The target is small ribosomal subunit protein uS19 from the DPANN group.

Target sequence: MAKKKFNYQGKTVEELKALSRKEYMDLLPSRIRRSLRRGLSDQQKNLLANIKKAQESGSDKPVRTHVRDMPILPEMIGAKVSIYSGKEFSPPIEIKPEMLGCYLGEFMLTRKPIKHSSPGVGATRSSLFVPVR

Starting minibinder: SDDDEERVRVMPEVRDDGEEIYVLMIVMFTRHQLRIVIVDENGEVYFYSQQLRSRRDRREAAREIRRLLRLIENDPDLRRQYRRLLRILRRLQ

All structures and outcomes here are computed predictions, not measurements.

What happens with Glu60Leu, in the binder's helix?

Prediction: The modelled interface is about as good as that of the starting design, our baseline. The binder shifts, but neither glutamate nor leucine keeps a steady contact with the target, which probably explains why removing this charge matters little.

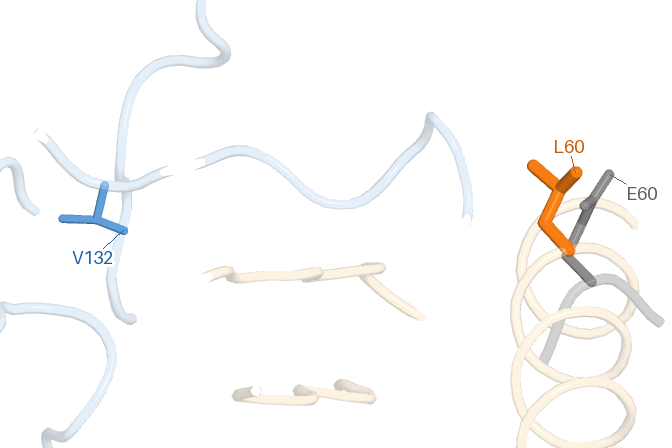
Glu60Leu with target Val132; the old side chain is gray, the new one orange and the target blue. Dashes in these pictures mark polar contacts in a single prediction; the description keeps to bonds found in a majority of the models.

And the same exchange in a binder loop, Glu41Leu?

Prediction: Computed affinity holds roughly level, and the baseline stays. Glutamate grazes target Pro113, Ile114 and Lys115, whereas leucine rests against Pro113. As the pose shifts, the backbone of binder Met11 hydrogen-bonds to target Arg111 and binder Asp16 meets target Lys115, without net benefit.

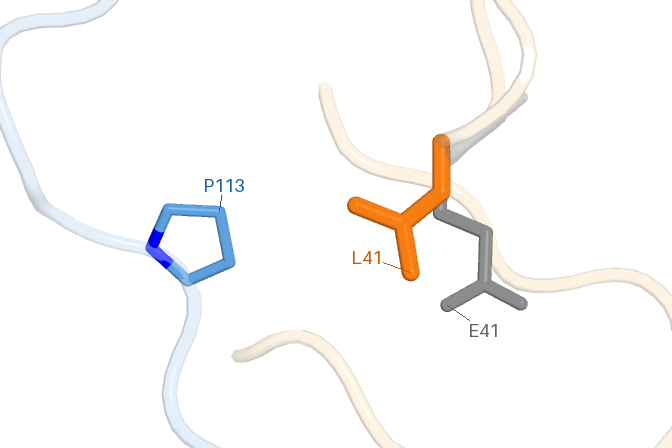
Glu41Leu with target Pro113, the old binder overlaid on the new pose.

What does Tyr48Pro do in the binder's fifth strand?

Prediction: The modelled interface deteriorates, so the variant is dropped. Tyrosine lies against target Leu128; with proline, the binder cannot be placed reliably. Lost packing may be responsible, and proline also lacks the backbone NH used in strand pairing.

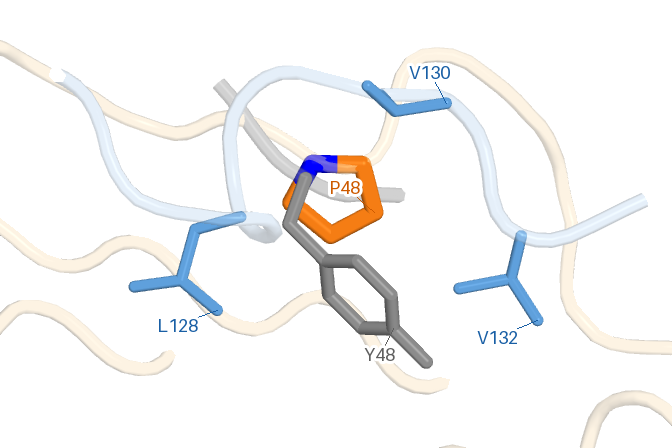
Tyr48Pro overlaid on the earlier pose, with target Leu128, Val130 and Val132.

How does Ile21Lys fare in the third strand?

Prediction: Expected affinity scarcely moves, and isoleucine stays. Its packing against target Ile114 and His116 disappears, and lysine finds no lasting partner. In the shifted pose, binder Leu24 reaches target Leu109, perhaps offsetting the loss.

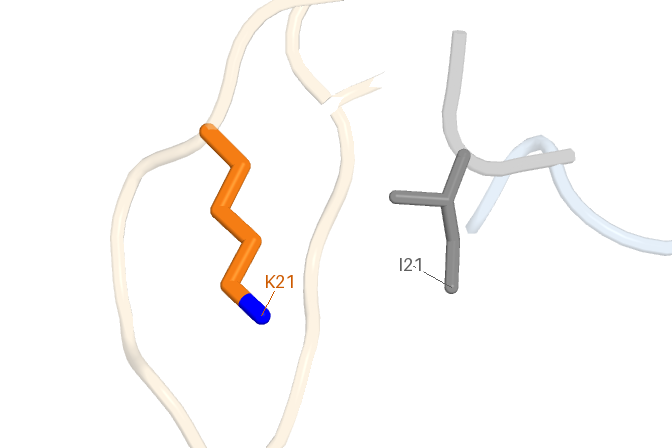
Ile21Lys, the old binder overlaid on the new pose, with no target residue close enough to draw.

What if Glu41Lys reverses a charge in the binder's loop?

Prediction: The modelled interface is no better or worse, leaving the baseline in place. Lysine gives up glutamate's faint contacts with target Pro113, Ile114 and Lys115, while a shift brings binder Leu24 against target Leu109. Acidic, basic and hydrophobic residues all seem acceptable here.

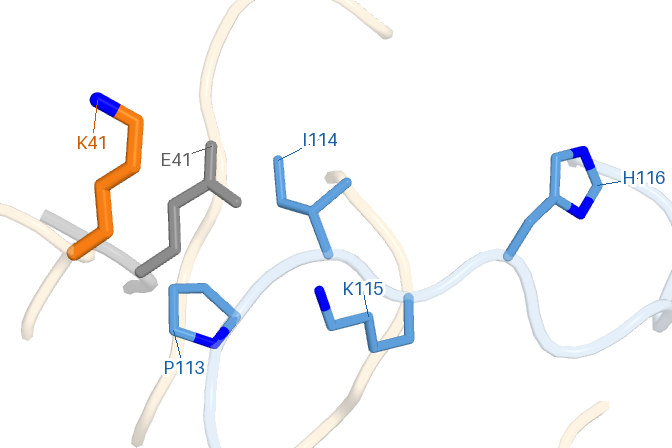
Glu41Lys with target Pro113, Ile114, Lys115 and His116.

Back in the fifth strand, what about Tyr48Val?

Prediction: Computed affinity falls, so tyrosine remains. Again no trustworthy pose emerges. Valine generally suits strands, so backbone disruption alone is unlikely to explain both substitutions. Their shared defect is more plausibly the loss of the large ring that meets target Leu128.

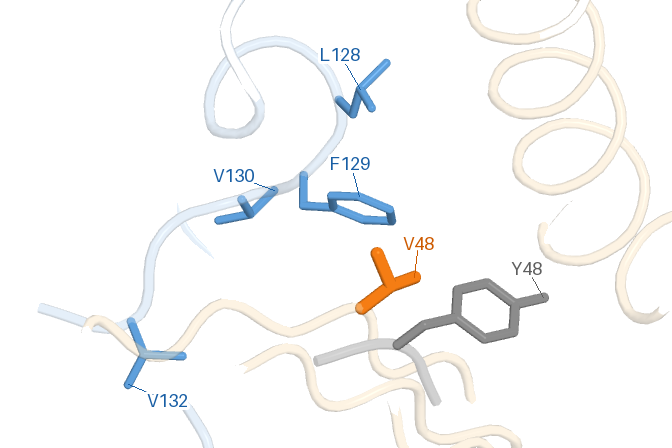
Tyr48Val with target Leu128, Phe129, Val130 and Val132.

What follows from Met11Tyr, in the loop after the binder's first strand?

Prediction: Little changes in expected affinity, and the variant is set aside. Methionine only brushes target Met108 and Thr110, and tyrosine makes no stable contact. Apparently there is little to lose, and aromatic bulk adds nothing.

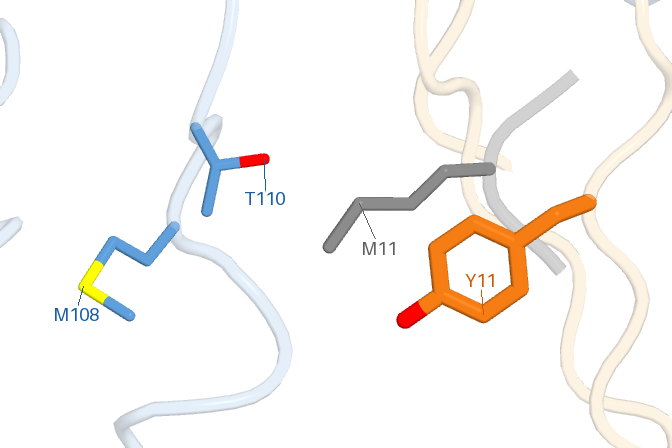
Met11Tyr with target Met108 and Thr110.

And Met11Glu, at the same position?

Prediction: The modelled interface improves, making this the baseline. The pose shifts, and methionine's glancing contacts give way to glutamate lying along target Leu109, Thr110 and Arg111. It hydrogen-bonds to the backbones of the latter two and to the Thr110 side chain, while its own backbone bonds to Arg111. A carboxylate can accept several hydrogen bonds, which likely suits this target loop better than methionine or tyrosine does.

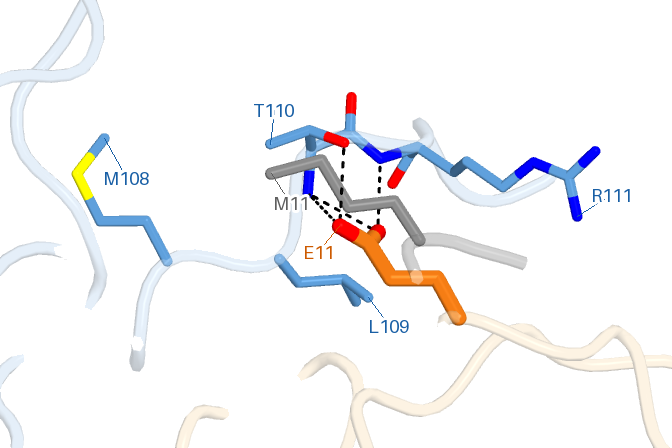
Met11Glu with target Met108, Leu109, Thr110 and Arg111.

With Glu11 in place, what does Asp16Val do in the binder's second strand?

Prediction: Computed affinity rises sharply, and valine is carried forward. Both residues merely skim target Arg125, so local contacts do not explain the gain. Elsewhere, binder Val37 and Phe47 gain packing against target Met99 and Lys96, respectively. Binder Gln51 gains a hydrogen bond to the target backbone at Asn7, while binder Arg7 loses one at Gly101. Valine's preference for strands may help settle the sheet.

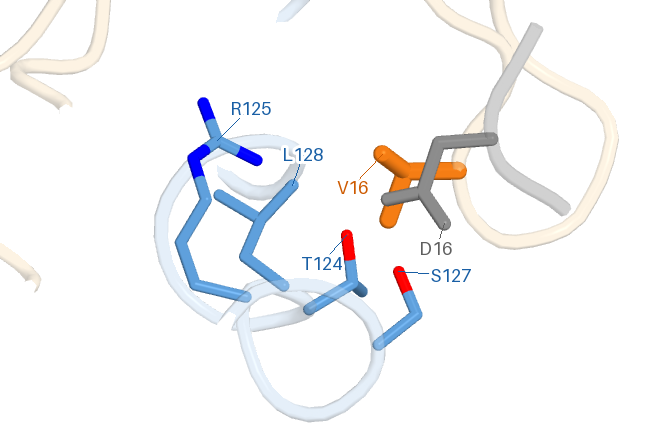
Asp16Val with target Thr124, Arg125, Ser127 and Leu128.

What comes of Leu68Gly in the helix?

Prediction: The modelled interface deteriorates, and leucine is retained. It sits against target Phe129, which glycine hardly reaches. Binder Glu19 gains a salt bridge to target Lys115 and joins binder Ile21 against target Pro119, but binder Val37 and Val45 both lose target Met99. Glycine probably costs hydrophobic packing and may loosen the helix.

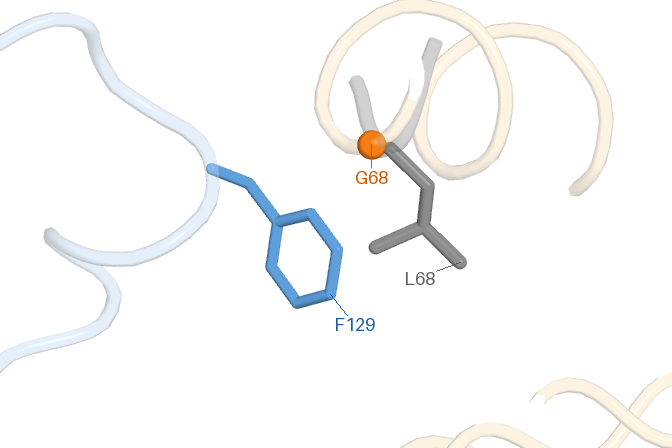
Leu68Gly with target Phe129.

How does the third strand take Tyr22Asp?

Prediction: Expected affinity falls, so the baseline stands. Tyrosine spreads across target Leu109, Arg111 and Pro113; aspartate trades that for a salt bridge to Arg111. Although binder Tyr46 also picks up target Thr124, the charge pair seems a poor replacement for the ring's broad surface.

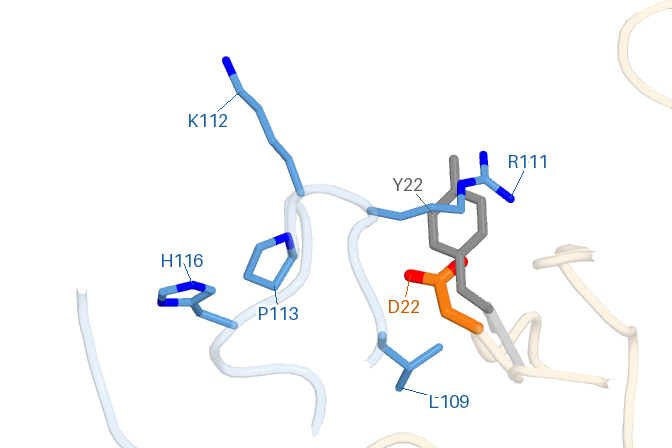
Tyr22Asp with target Leu109, Arg111, Lys112, Pro113 and His116.

What if Gly43Arg adds a side chain to the fifth strand?

Prediction: The modelled interface deteriorates, and glycine stays. Glycine lightly touches target Pro91, Pro92 and Ile93; arginine presses on the latter two and hydrogen-bonds to the backbone of target Phe107. The binder moves, its Val23 gaining target Phe129 while its Tyr22, Gln33 and Val37 lose contacts with target Leu109, Asn7 and Met99, respectively. Making room for arginine appears to cost more than it returns.

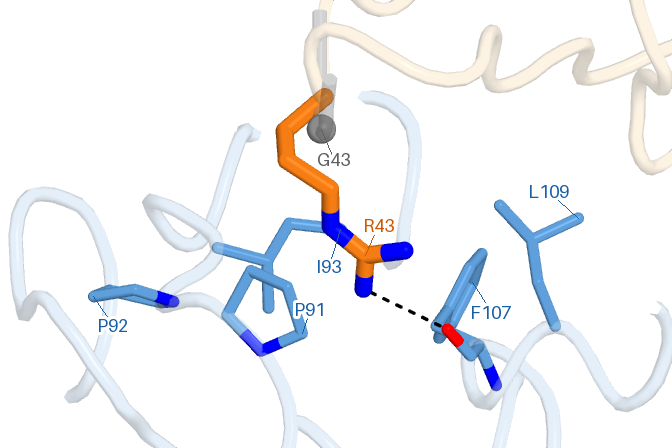
Gly43Arg with target Pro91, Pro92, Ile93, Phe107 and Leu109.

What about a positive charge in the third strand, Tyr22Arg?

Prediction: Computed affinity falls, and the variant is discarded. Arginine lies against target Lys112 instead of Leu109, Arg111 and Pro113, and binder Val37 and Phe47 lose target Met99 and Lys96. With either charge faring worse, the aromatic ring is probably what matters.

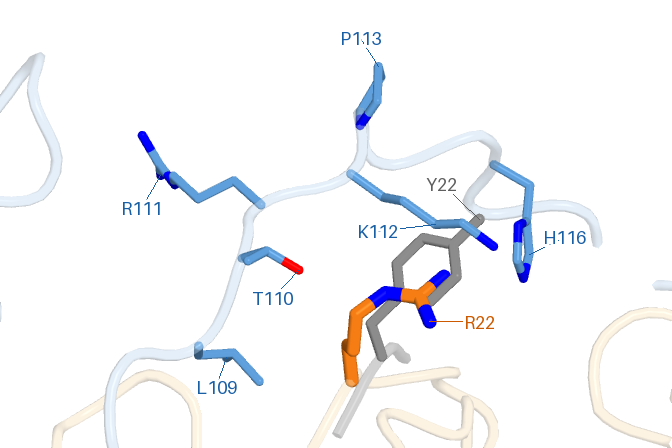
Tyr22Arg with target Leu109 through Pro113 and His116.

What does lengthening a loop side chain through Asp17Glu do?

Prediction: The modelled interface deteriorates, so aspartate is kept. Neither residue holds a target contact, suggesting an indirect effect. The pose shifts: binder Arg9 gains packing against target Glu106, but binder Tyr22 leaves target Leu109 and Arg111, and binder Gln33 loses its hydrogen bond to the backbone of target Asn7.

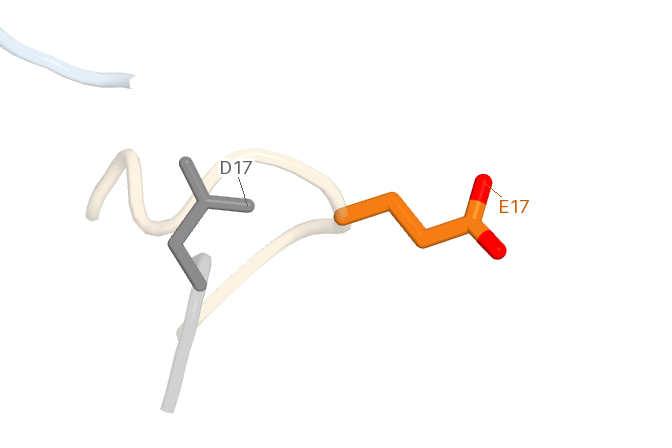
Asp17Glu, the old binder overlaid on the new pose, with no target residue in drawing range.

How does swapping rings with Tyr46His play out in the fifth strand?

Prediction: Expected affinity falls, leaving the baseline unchanged. Tyrosine leans on target Arg125, whereas histidine meets target Phe129. Binder Arg7 regains its bond to the backbone of target Gly101, but the larger ring's contact with arginine may be worth more.

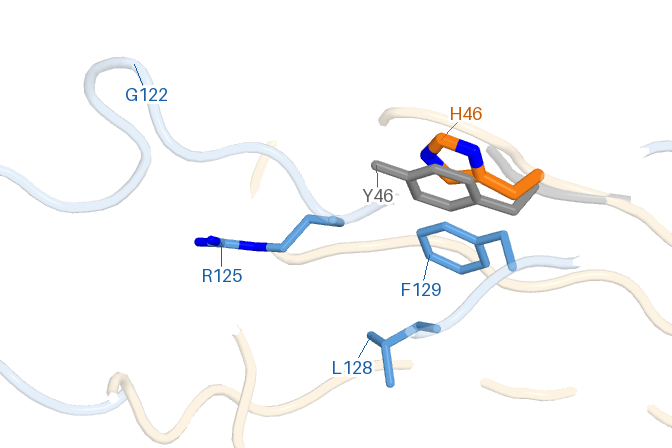
Tyr46His with target Gly122, Arg125, Leu128 and Phe129.

What results from Arg53Glu, in the loop before the binder's helix?

Prediction: Computed affinity rises, and the substitution joins the baseline. Neither side chain steadily touches the target, though binder Arg7 recovers its hydrogen bond to the backbone of target Gly101. The target is rich in lysine and arginine, so a more favorable long-range charge balance is one possible reason.

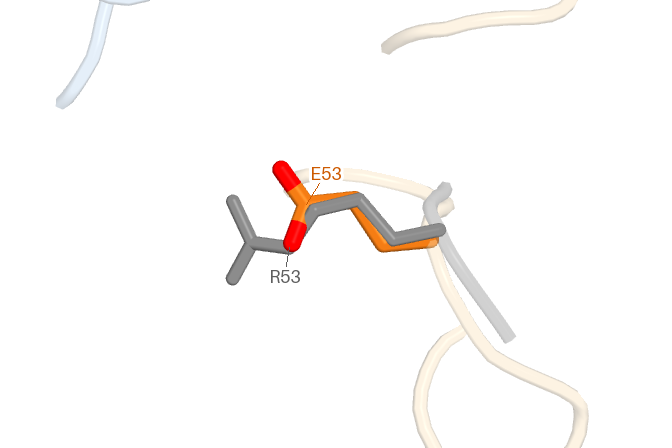
Arg53Glu, with no target residue near enough to show.

Where does Ser49Ile, in the fifth strand, lead?

Prediction: The modelled interface deteriorates badly, and serine stays. Serine sits against target Phe6; isoleucine keeps that contact and adds target Glu98. However, binder Leu24 loses target Leu109, and binder Val37 and Val45 lose target Met99. A bulky nonpolar group beside the glutamate may disturb the seating of the sheet.

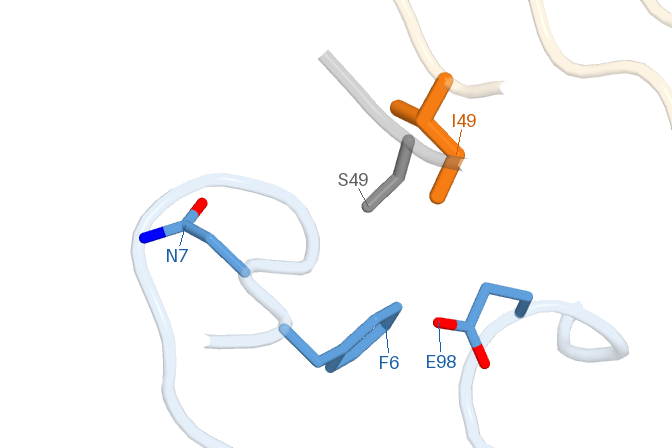
Ser49Ile with target Phe6, Asn7 and Glu98.

And Phe47Val, on the same strand?

Prediction: Expected affinity rises, and valine is adopted. Like phenylalanine, it rests against target Lys96 and Glu98, and binder Val45 now reaches target Ile93. The smaller, strand-favoring side chain may let its neighbor approach more closely.

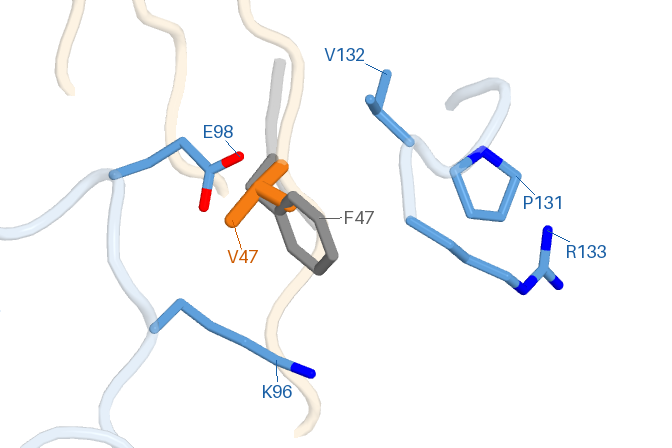
Phe47Val with target Lys96, Glu98, Pro131, Val132 and Arg133.

The best design overall carries Met11Glu/Asp16Val/Phe47Val/Arg53Glu, with a confidently modelled interface and predicted affinity far above the start.

Its sequence: SDDDEERVRVEPEVRVDGEEIYVLMIVMFTRHQLRIVIVDENGEVYVYSQQLESRRDRREAAREIRRLLRLIENDPDLRRQYRRLLRILRRLQ

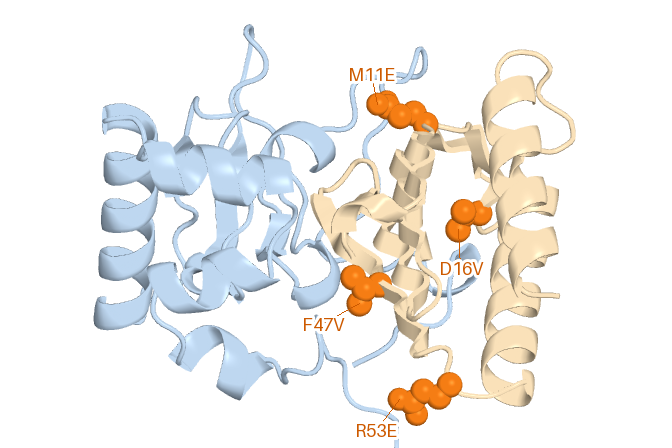
The final complex, target pale blue and binder pale orange, with the substituted side chains as orange spheres.

What, then, does this target want from a binder? The predictions favor a sheet with a hydrophobic center: binder Leu24, Ile26 and Val37 against target Phe107, and binder Val37 and Val45 against target Met99. Around it, they favor hydrogen bonds to the target backbone, from the binder's Arg7, Arg9 and Arg35 and from a glutamate at position 11.

They also favor valine at binder position 16, which in the final model lies against target Arg125 and Leu128, and glutamate over arginine at 53. Binder positions 22, 46 and 48 do best with tyrosine, 68 with leucine, and 43, 47 and 49 with compact residues: glycine, valine and serine, respectively. Positions 21, 41 and 60 tolerate the substitutions tried. The predictions argue against replacing those tyrosines, crowding the compact sites, putting glycine at 68 or lengthening binder Asp17, and against buying a local contact at the expense of packing across the sheet.